Side-chain swaps in a minibinder against a SWIM zinc finger family protein

The binder covers a mixed surface on its target, a SWIM zinc finger family protein. Helices supply positively charged side chains, and neighbouring loops offer exposed backbone and small nonpolar patches. All structures and outcomes here are model predictions, not experimental results.

Target sequence: MMQFRLTEASIRNRVGEQSFKRGKRYFQQDAIMSPWIQGNMLKAKCWGSMPQPYHVWVQLGVNDIDSGECSCPVGDGGYCKHVAALLLMWLHKPDSFQEVEPLD

Starting binder, 74 residues: ESFEQRARRLYKRFFNNLEYLLKKYRIKSKEEMYDLIDDLIMEEGVSLKLMRKIMNEKRDEFEKKMKEIGVKGF

Here is the predicted structure of the unmutated complex.
């Protein structure tokens, strides 16, 4: 059962049309790898053509996306296509995320 | 033309036009160049997974060329 009201429309509104379109391609091509969740923080690797993956993370809020970051060059103020791909992964394949204890 | 032949043709097109792409898109670093190439791969409709395979095979050639051009990070 999802705790947040994430939809494709809400992702599109947050990341923008271009990042959403490109991010959907990354999601559809299975570029998101090793996804995990800790509390409301999503993290994963995202593979492109570079030898090393990008590292992507998103902080989910109560009913929205609070922030997103990626190790890629800065795109749309932290809401790049790789962030969009991670969000689509959470929306469509939440069971693929490994849960990590939030206490440190 | 097979999917692999199309992907290899795309790689060759990138390789032969690296200086042009660098200037057109004002690329300053290794990470920016790879990110641009990923966007172009997606726009061409070529499998990213297949393109990664080709890039891995051609990695030394590609990065040597980028270093010769003087792109930061190579």
């Amino acid at each position: 059962m999802m705790q947040f009201r994430l939809t494709e429309a809400s992702i599109r509104n947050r990341v923008g049309e271009q990042s959403f379109k490109r991010g959907k391609r990354y999601f559809q091509q299975d570029a998101i790898m090793s996804p995990w969740i800790q509390g409301n923080m999503l993290k994963a690797k995202c593979w492109g053509s570079m030898p090393q993956p990008y590292h992507v993370w998103v902080q989910l809020g109560v009913n929205d996306i609070d922030s997103g970051e990626c190790s890629c060059p800065v795109g749309d103020g932290g809401y790049c296509k790789h962030v969009a791909a991670l969000l689509l992964m959470w929306l469509h394949k939440p069971d693929s995320f490994q849960e990590v204890e939030p206490l440190d | 033309e097979s999917f692999e032949q199309r992907a290899r043709r795309l790689y060759k097109r990138f390789f032969n036009n690296l200086e042009y792409l660098l200037k057109k898109y004002r690329i300053k670093s290794k990470e920016e160049m790879y990110d641009l190439i990923d966007d172009l791969i997606m726009e061409e409709g070529v499998s990213l997974k297949l393109m990664r395979k080709i890039m891995n095979e051609k990695r030394d050639e590609f990065e040597k060329k980028m270093k010769e051009i003087g792109v930061k990070g190579f």

The binder meets this surface with its second and third helices. Each variant carries one or more swaps in the binder and is compared with the working design, the best so far.

1. The swaps are leucine 48 to glutamate and glutamate 63 to arginine, both in helix 3. Leu48 rests on target Gly48 and hydrogen-bonds through its backbone to target Gln29, while Glu63 grazes target Pro51. Against the starting design, predicted binding is far weaker. No reliable bound arrangement emerges, and the pair is dropped. Placing a charge where leucine packs may be costly, though the arginine could also contribute.

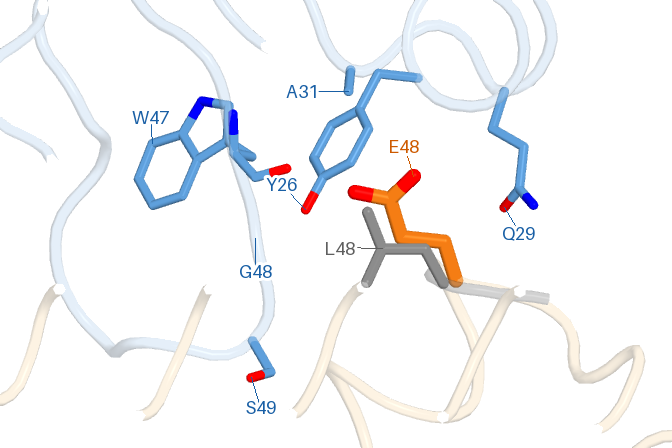
Leucine 48 to glutamate, overlaid on the earlier pose near target Tyr26, Gln29 and Gly48, with the old side chain gray, the new one orange and target residues blue. The close-ups each come from a single predicted structure, whose polar contacts are dashed; some don't hold up in repeat predictions, and the text doesn't count them.

2. Glutamate 43 to aspartate shortens a helix 2 side chain that forms a salt bridge with target Arg22. Assessed against the target, this variant shows a gain in predicted affinity and becomes the working design. Asp43 pairs with both Arg22 and Arg25, and binder Glu31 and Arg52 add packing on target Met50 and Ser49, respectively. The shorter side chain probably holds its charge in a better place between the arginines.

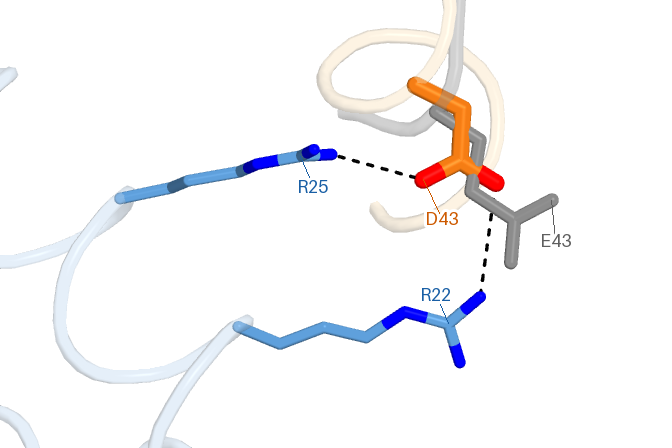
Glutamate 43 to aspartate, with target Arg22 and Arg25.

3. Arginine 6 to glutamine in helix 1 accompanies aspartate 60 to lysine in helix 3. Neither original residue keeps steady contact with the target. With these swaps, the binder may well bind more avidly, according to the prediction, and both are carried forward. The new residues also stay off the interface, so contacts do not explain the gain.

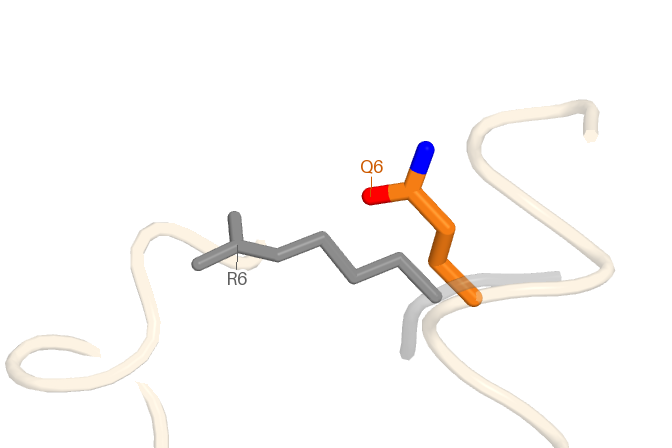
Arginine 6 to glutamine, with no target residue near enough to draw.

4. This variant combines phenylalanine 3 to proline, valine 46 to alanine and serine 47 to lysine. Phe3, in helix 1, has no lasting target contact, and the two loop residues only brush target Gln29. The combination is expected to weaken binding greatly and is set aside. Ala46 gains a backbone hydrogen bond to Gln29, but binder Glu31 and Met55 lose packing on target Met50 and Ser49. Proline might disturb helix 1, or lysine might suit this basic surface poorly; neither is tested alone.

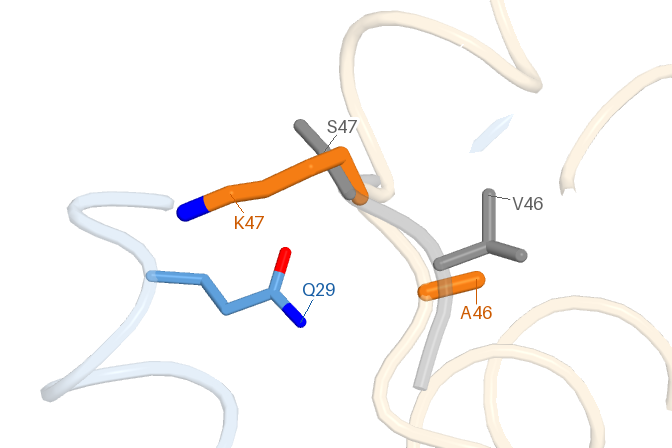
Valine 46 to alanine and serine 47 to lysine, with target Gln29.

5. The binder is altered by leucine 22 to lysine, glutamate 31 to aspartate and leucine 40 to isoleucine. Only Glu31, in helix 2, steadily touches the target, at Met50 and Pro73. The modelled grip is thereby tightened, and all three swaps enter the working design. Asp31 keeps Pro73 and hydrogen-bonds to target Tyr54. Binder Asp38 now packs on target Tyr26, and binder Asp39 trades its salt bridge with Lys81 for one with Arg25. Helix 2 may sit more favorably, but no single swap can claim the credit.

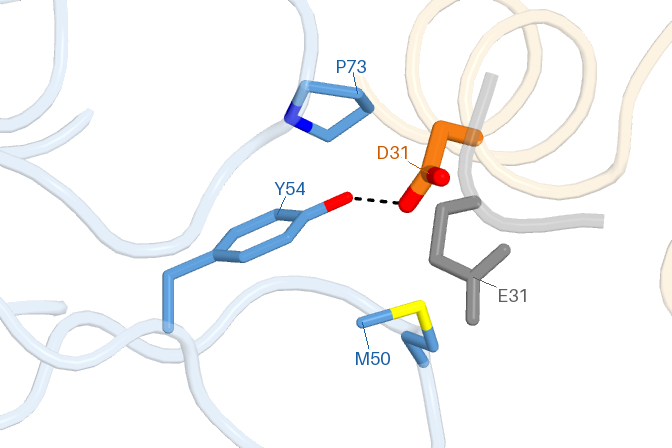
Glutamate 31 to aspartate, with target Met50, Tyr54 and Pro73.

6. Aspartate 35 to histidine replaces the helix 2 residue that forms a salt bridge with target Lys81. Compared with the working design, computed binding is much weaker, so aspartate stays. His35 packs against target Pro73, Val74 and Lys81 and hydrogen-bonds to the lysine, while binder Asp31 and Asp38 lose their bonds to target Tyr54 and Tyr26. Extra packing from a bulkier, largely neutral ring apparently cannot replace the charge pair.

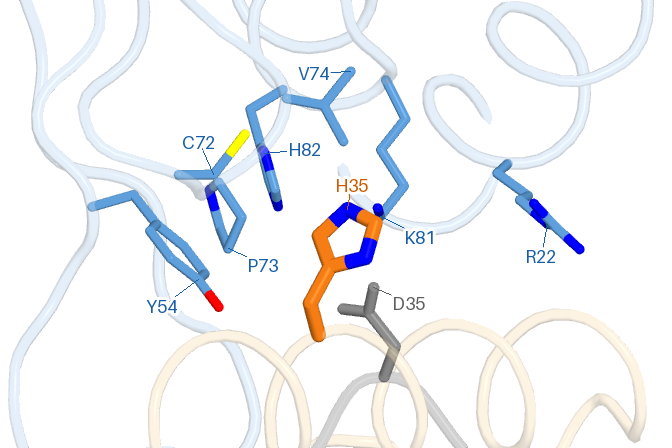
Aspartate 35 to histidine, with target residues including Pro73, Val74 and Lys81.

7. Aspartate 38 to glutamate is paired with valine 46 to phenylalanine. Asp38, in helix 2, hydrogen-bonds to target Tyr26 and to both the side chain and backbone of Ser49, and packs on Tyr26 and Gly48. Val46 skims target Gln29. The variant shows a large loss in predicted affinity and is not kept. Glu38 preserves the hydrogen bonds and Phe46 bonds through its backbone to Gln29, but binder Tyr34 slips off target Ser49 and Pro51. The longer acid may push helix 2 out of position, although the phenylalanine could share the blame.

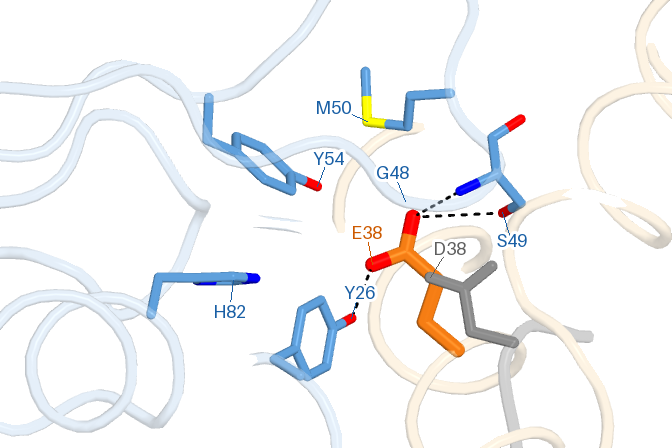
Aspartate 38 to glutamate, with target residues including Tyr26, Gly48 and Ser49.

8. The swaps are tyrosine 34 to histidine and aspartate 35 to histidine. Tyr34, in helix 2, lies across target Ser49, Met50 and Pro51, and Asp35 pairs with target Lys81. With both histidines, the binder is predicted to bind far less avidly, and neither is retained. His34 reaches only Met50, while His35 again offers Lys81 a hydrogen bond in place of a salt bridge. Since His35 alone is already damaging, the cost of the smaller ring at 34 is uncertain.

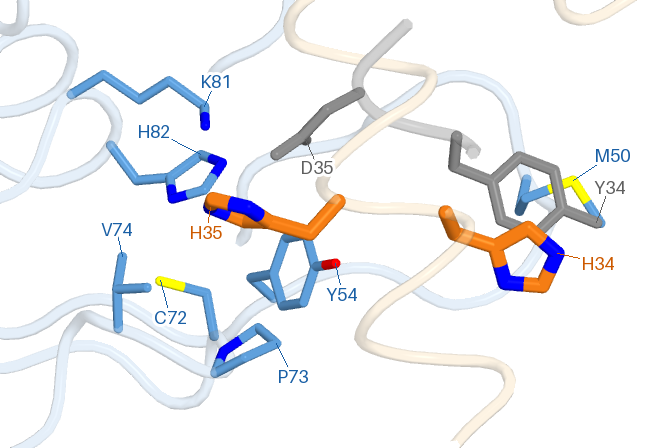
Tyrosine 34 to histidine and aspartate 35 to histidine, with target residues including Met50, Pro73 and Lys81.

9. Aspartate 38 to asparagine comes with leucine 48 to glutamine. Asp38 links target Tyr26 and Ser49, and Leu48 now packs against target Tyr26 and Gln29. These swaps are expected to weaken binding severely and are discarded. The binder finds no dependable placement. Asparagine lacks the charge that strengthens aspartate's hydrogen bonds, and glutamine makes a greasy contact polar; either could be responsible.

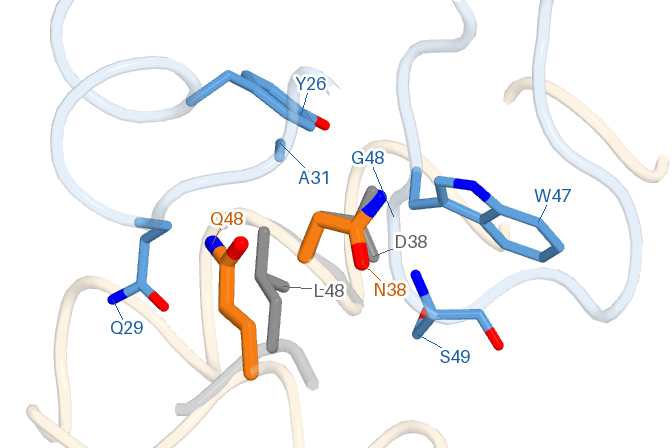
Aspartate 38 to asparagine and leucine 48 to glutamine, overlaid on the earlier pose near target Tyr26, Gln29, Gly48 and Ser49.

10. The binder receives aspartate 38 to glutamate, serine 47 to glutamate and arginine 52 to glutamine. Asp38 bonds to target Tyr26 and Ser49, and Ser47 grazes Gln29. Arg52, in helix 3, lies against target Trp47 and Ser49 and hydrogen-bonds to the backbone of Gly48. The predicted grip is greatly loosened, so the working design stands. No trustworthy complex results, perhaps because two residues holding the same target loop change at once.

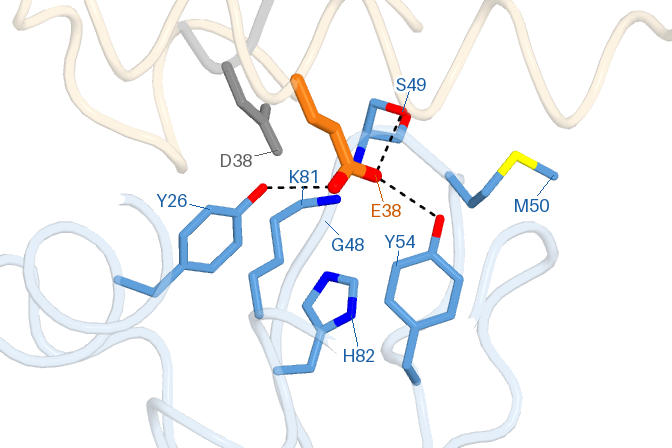
Aspartate 38 to glutamate, with target residues including Tyr26, Gly48 and Ser49.

11. Leucine 48 to glutamate is combined with asparagine 56 to aspartate, both in helix 3. Leu48 sits on target Tyr26 and Gln29, whereas Asn56 hardly reaches target Pro51. Relative to the working design, modelled binding is far weaker, and the variant is abandoned. Its position on the target is uncertain. Glu48 has now given this result with two different partners, which suggests that the site needs a nonpolar side chain.

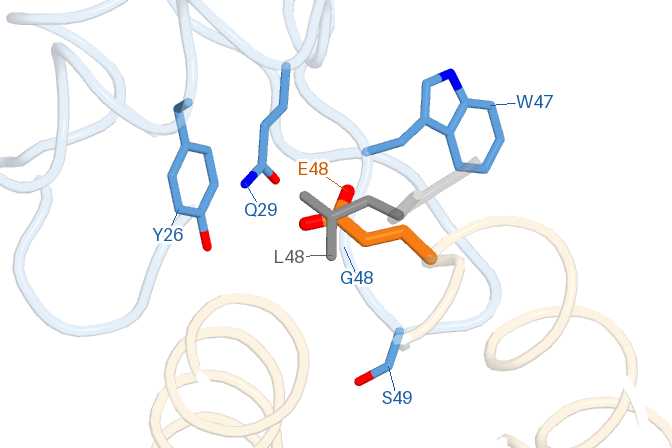
Leucine 48 to glutamate, with target residues including Tyr26, Gln29 and Trp47.

12. This variant carries aspartate 31 to glutamine, leucine 48 to histidine and arginine 52 to phenylalanine. Asp31 contacts target Tyr54 and Pro73, Leu48 contacts Tyr26 and Gln29, and Arg52 holds the loop from Trp47 to Ser49. The result is a steep loss in computed affinity, and no swap is adopted. No convincing bound arrangement appears. Histidine is more polar than leucine, and phenylalanine cannot supply arginine's side-chain hydrogen bonds, but the effects cannot be separated.

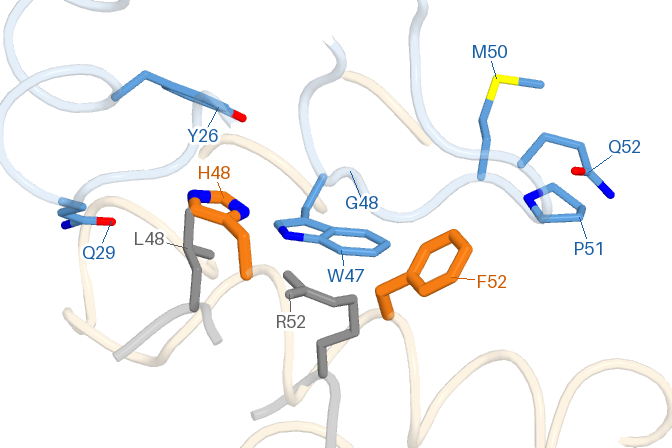
Leucine 48 to histidine and arginine 52 to phenylalanine, with target residues including Tyr26, Gln29, Trp47 and Gly48.

13. Aspartate 31 to alanine accompanies serine 47 to glutamate. Asp31 bonds to target Tyr54 and packs on Pro73, while Ser47 brushes target Gln29. With this pair, the model suggests much less avid binding, and the working design is unchanged. Ala31 keeps only Pro73, and Glu47 remains peripheral. Binder Asp38 loses target Tyr26, and binder Asp39 its bridge to Arg25. Removing the acid at 31 may matter, as may altering the binder's loop.

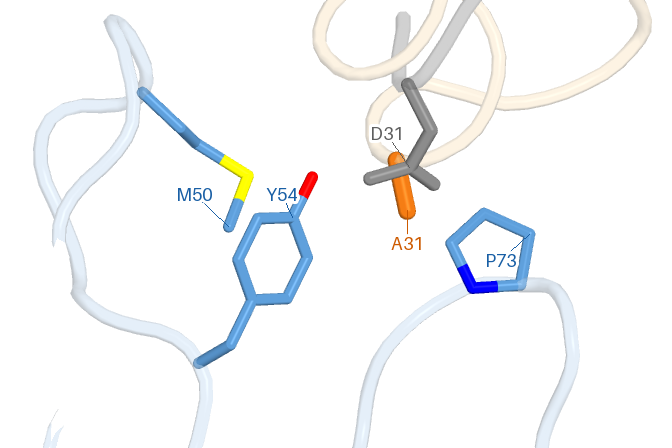
Aspartate 31 to alanine, with target Met50, Tyr54 and Pro73.

14. Aspartate 39 to isoleucine replaces a helix 2 residue that forms salt bridges with target Arg22 and Arg25. The swap is expected to leave binding about as it is, and is not taken up. Ile39 makes only glancing contact with the arginines. These bridges therefore seem dispensable, possibly because binder Asp43 still supplies a negative charge nearby.

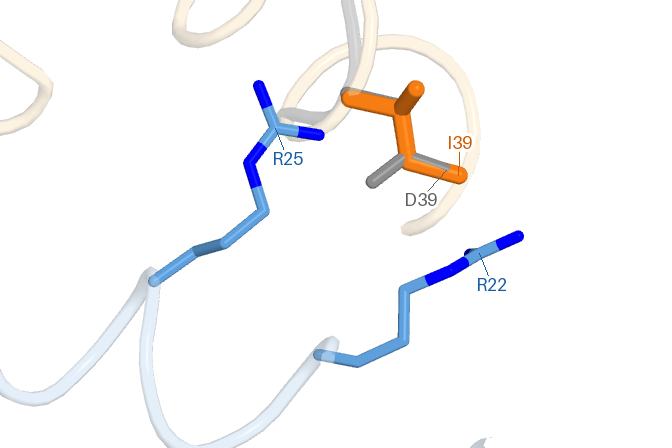
Aspartate 39 to isoleucine, with target Arg22 and Arg25.

15. The binder is altered by aspartate 39 to tryptophan, at the same position facing target Arg22 and Arg25. Its predicted grip is thereby loosened, and Asp39 remains. Trp39 packs on both arginines, but binder Asp43 loses its salt bridge to Arg25. Since isoleucine is tolerated, the likely problem is the ring's bulk disturbing this neighbouring pair, more than the missing charge.

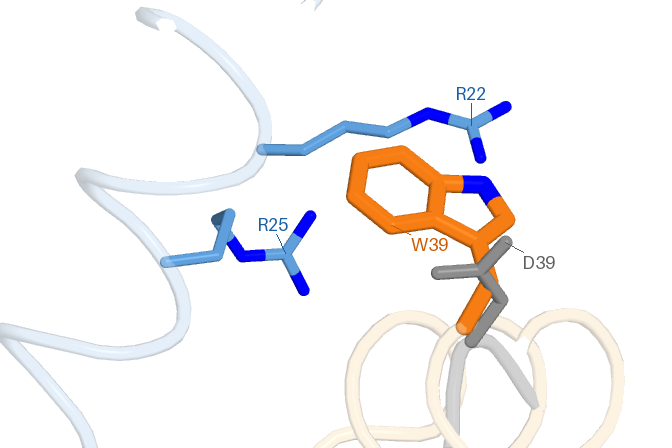
Aspartate 39 to tryptophan, with target Arg22 and Arg25.

16. The swaps are phenylalanine 15 to tyrosine, aspartate 31 to glutamate and valine 46 to alanine. Phe15, in helix 1, has no steady target contact, Asp31 touches target Tyr54 and Pro73, and Val46 skims Gln29. Against the working design, predicted binding is roughly equivalent, and the swaps are not kept. Glu31 packs on target Met50 without the Tyr54 bond, and Ala46 bonds through its backbone to Gln29. Binder Asp38 loses Tyr26 and Asp39 its Arg25 bridge, as in variant 13, so those losses alone seem insufficient to explain that variant's decline.

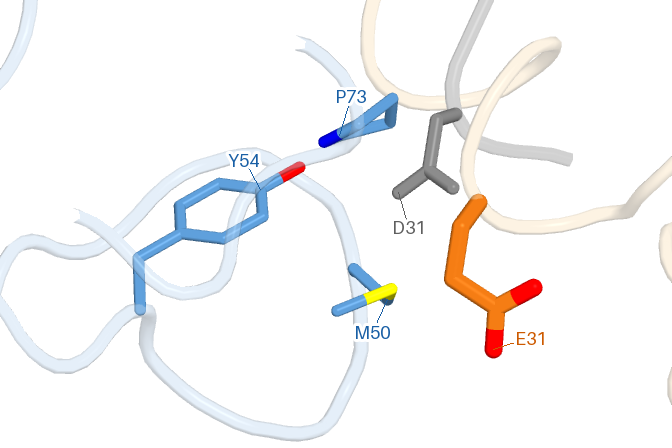
Aspartate 31 to glutamate, with target Met50, Tyr54 and Pro73.

The best design overall is variant 5, which carries Gln6, Lys22, Asp31, Ile40, Asp43 and Lys60. It is predicted to bind far better than the starting design, with a confidently modelled interface.

Final binder: ESFEQQARRLYKRFFNNLEYLKKKYRIKSKDEMYDLIDDIIMDEGVSLKLMRKIMNEKRKEFEKKMKEIGVKGF

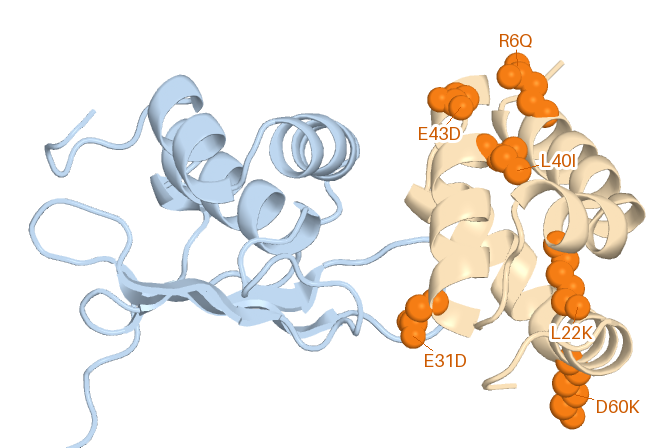
The final complex, with the target pale blue, the binder pale orange and side chains that differ from the start as orange spheres.

Against this target, the predictions favor short acids along binder helix 2: Asp35 facing target Lys81, Asp43 facing Arg25, and Asp38 hydrogen-bonding to Ser49 and Tyr26. Single swaps support the first two, whereas Asp38 is only changed in combination. Position 31 appears to accept either acid, and position 39 accepts aspartate or isoleucine.

Around these, the predictions favor keeping nonpolar binder residues, with Leu48 on target Tyr26 and Gln29, and Tyr34 across Ser49 to Pro51. Binder Arg52 hydrogen-bonds to the backbone of that same target loop. Binder Met42 packs on the target helix and Arg59 bonds to the backbone of Ser49, though neither is varied.

The predictions disfavor histidine at binder position 35 and tryptophan at 39. With less certainty, because other swaps come along, they also disfavor polar or charged residues at 48, charges at 47, alanine at 31, and replacing Asp38 or Arg52.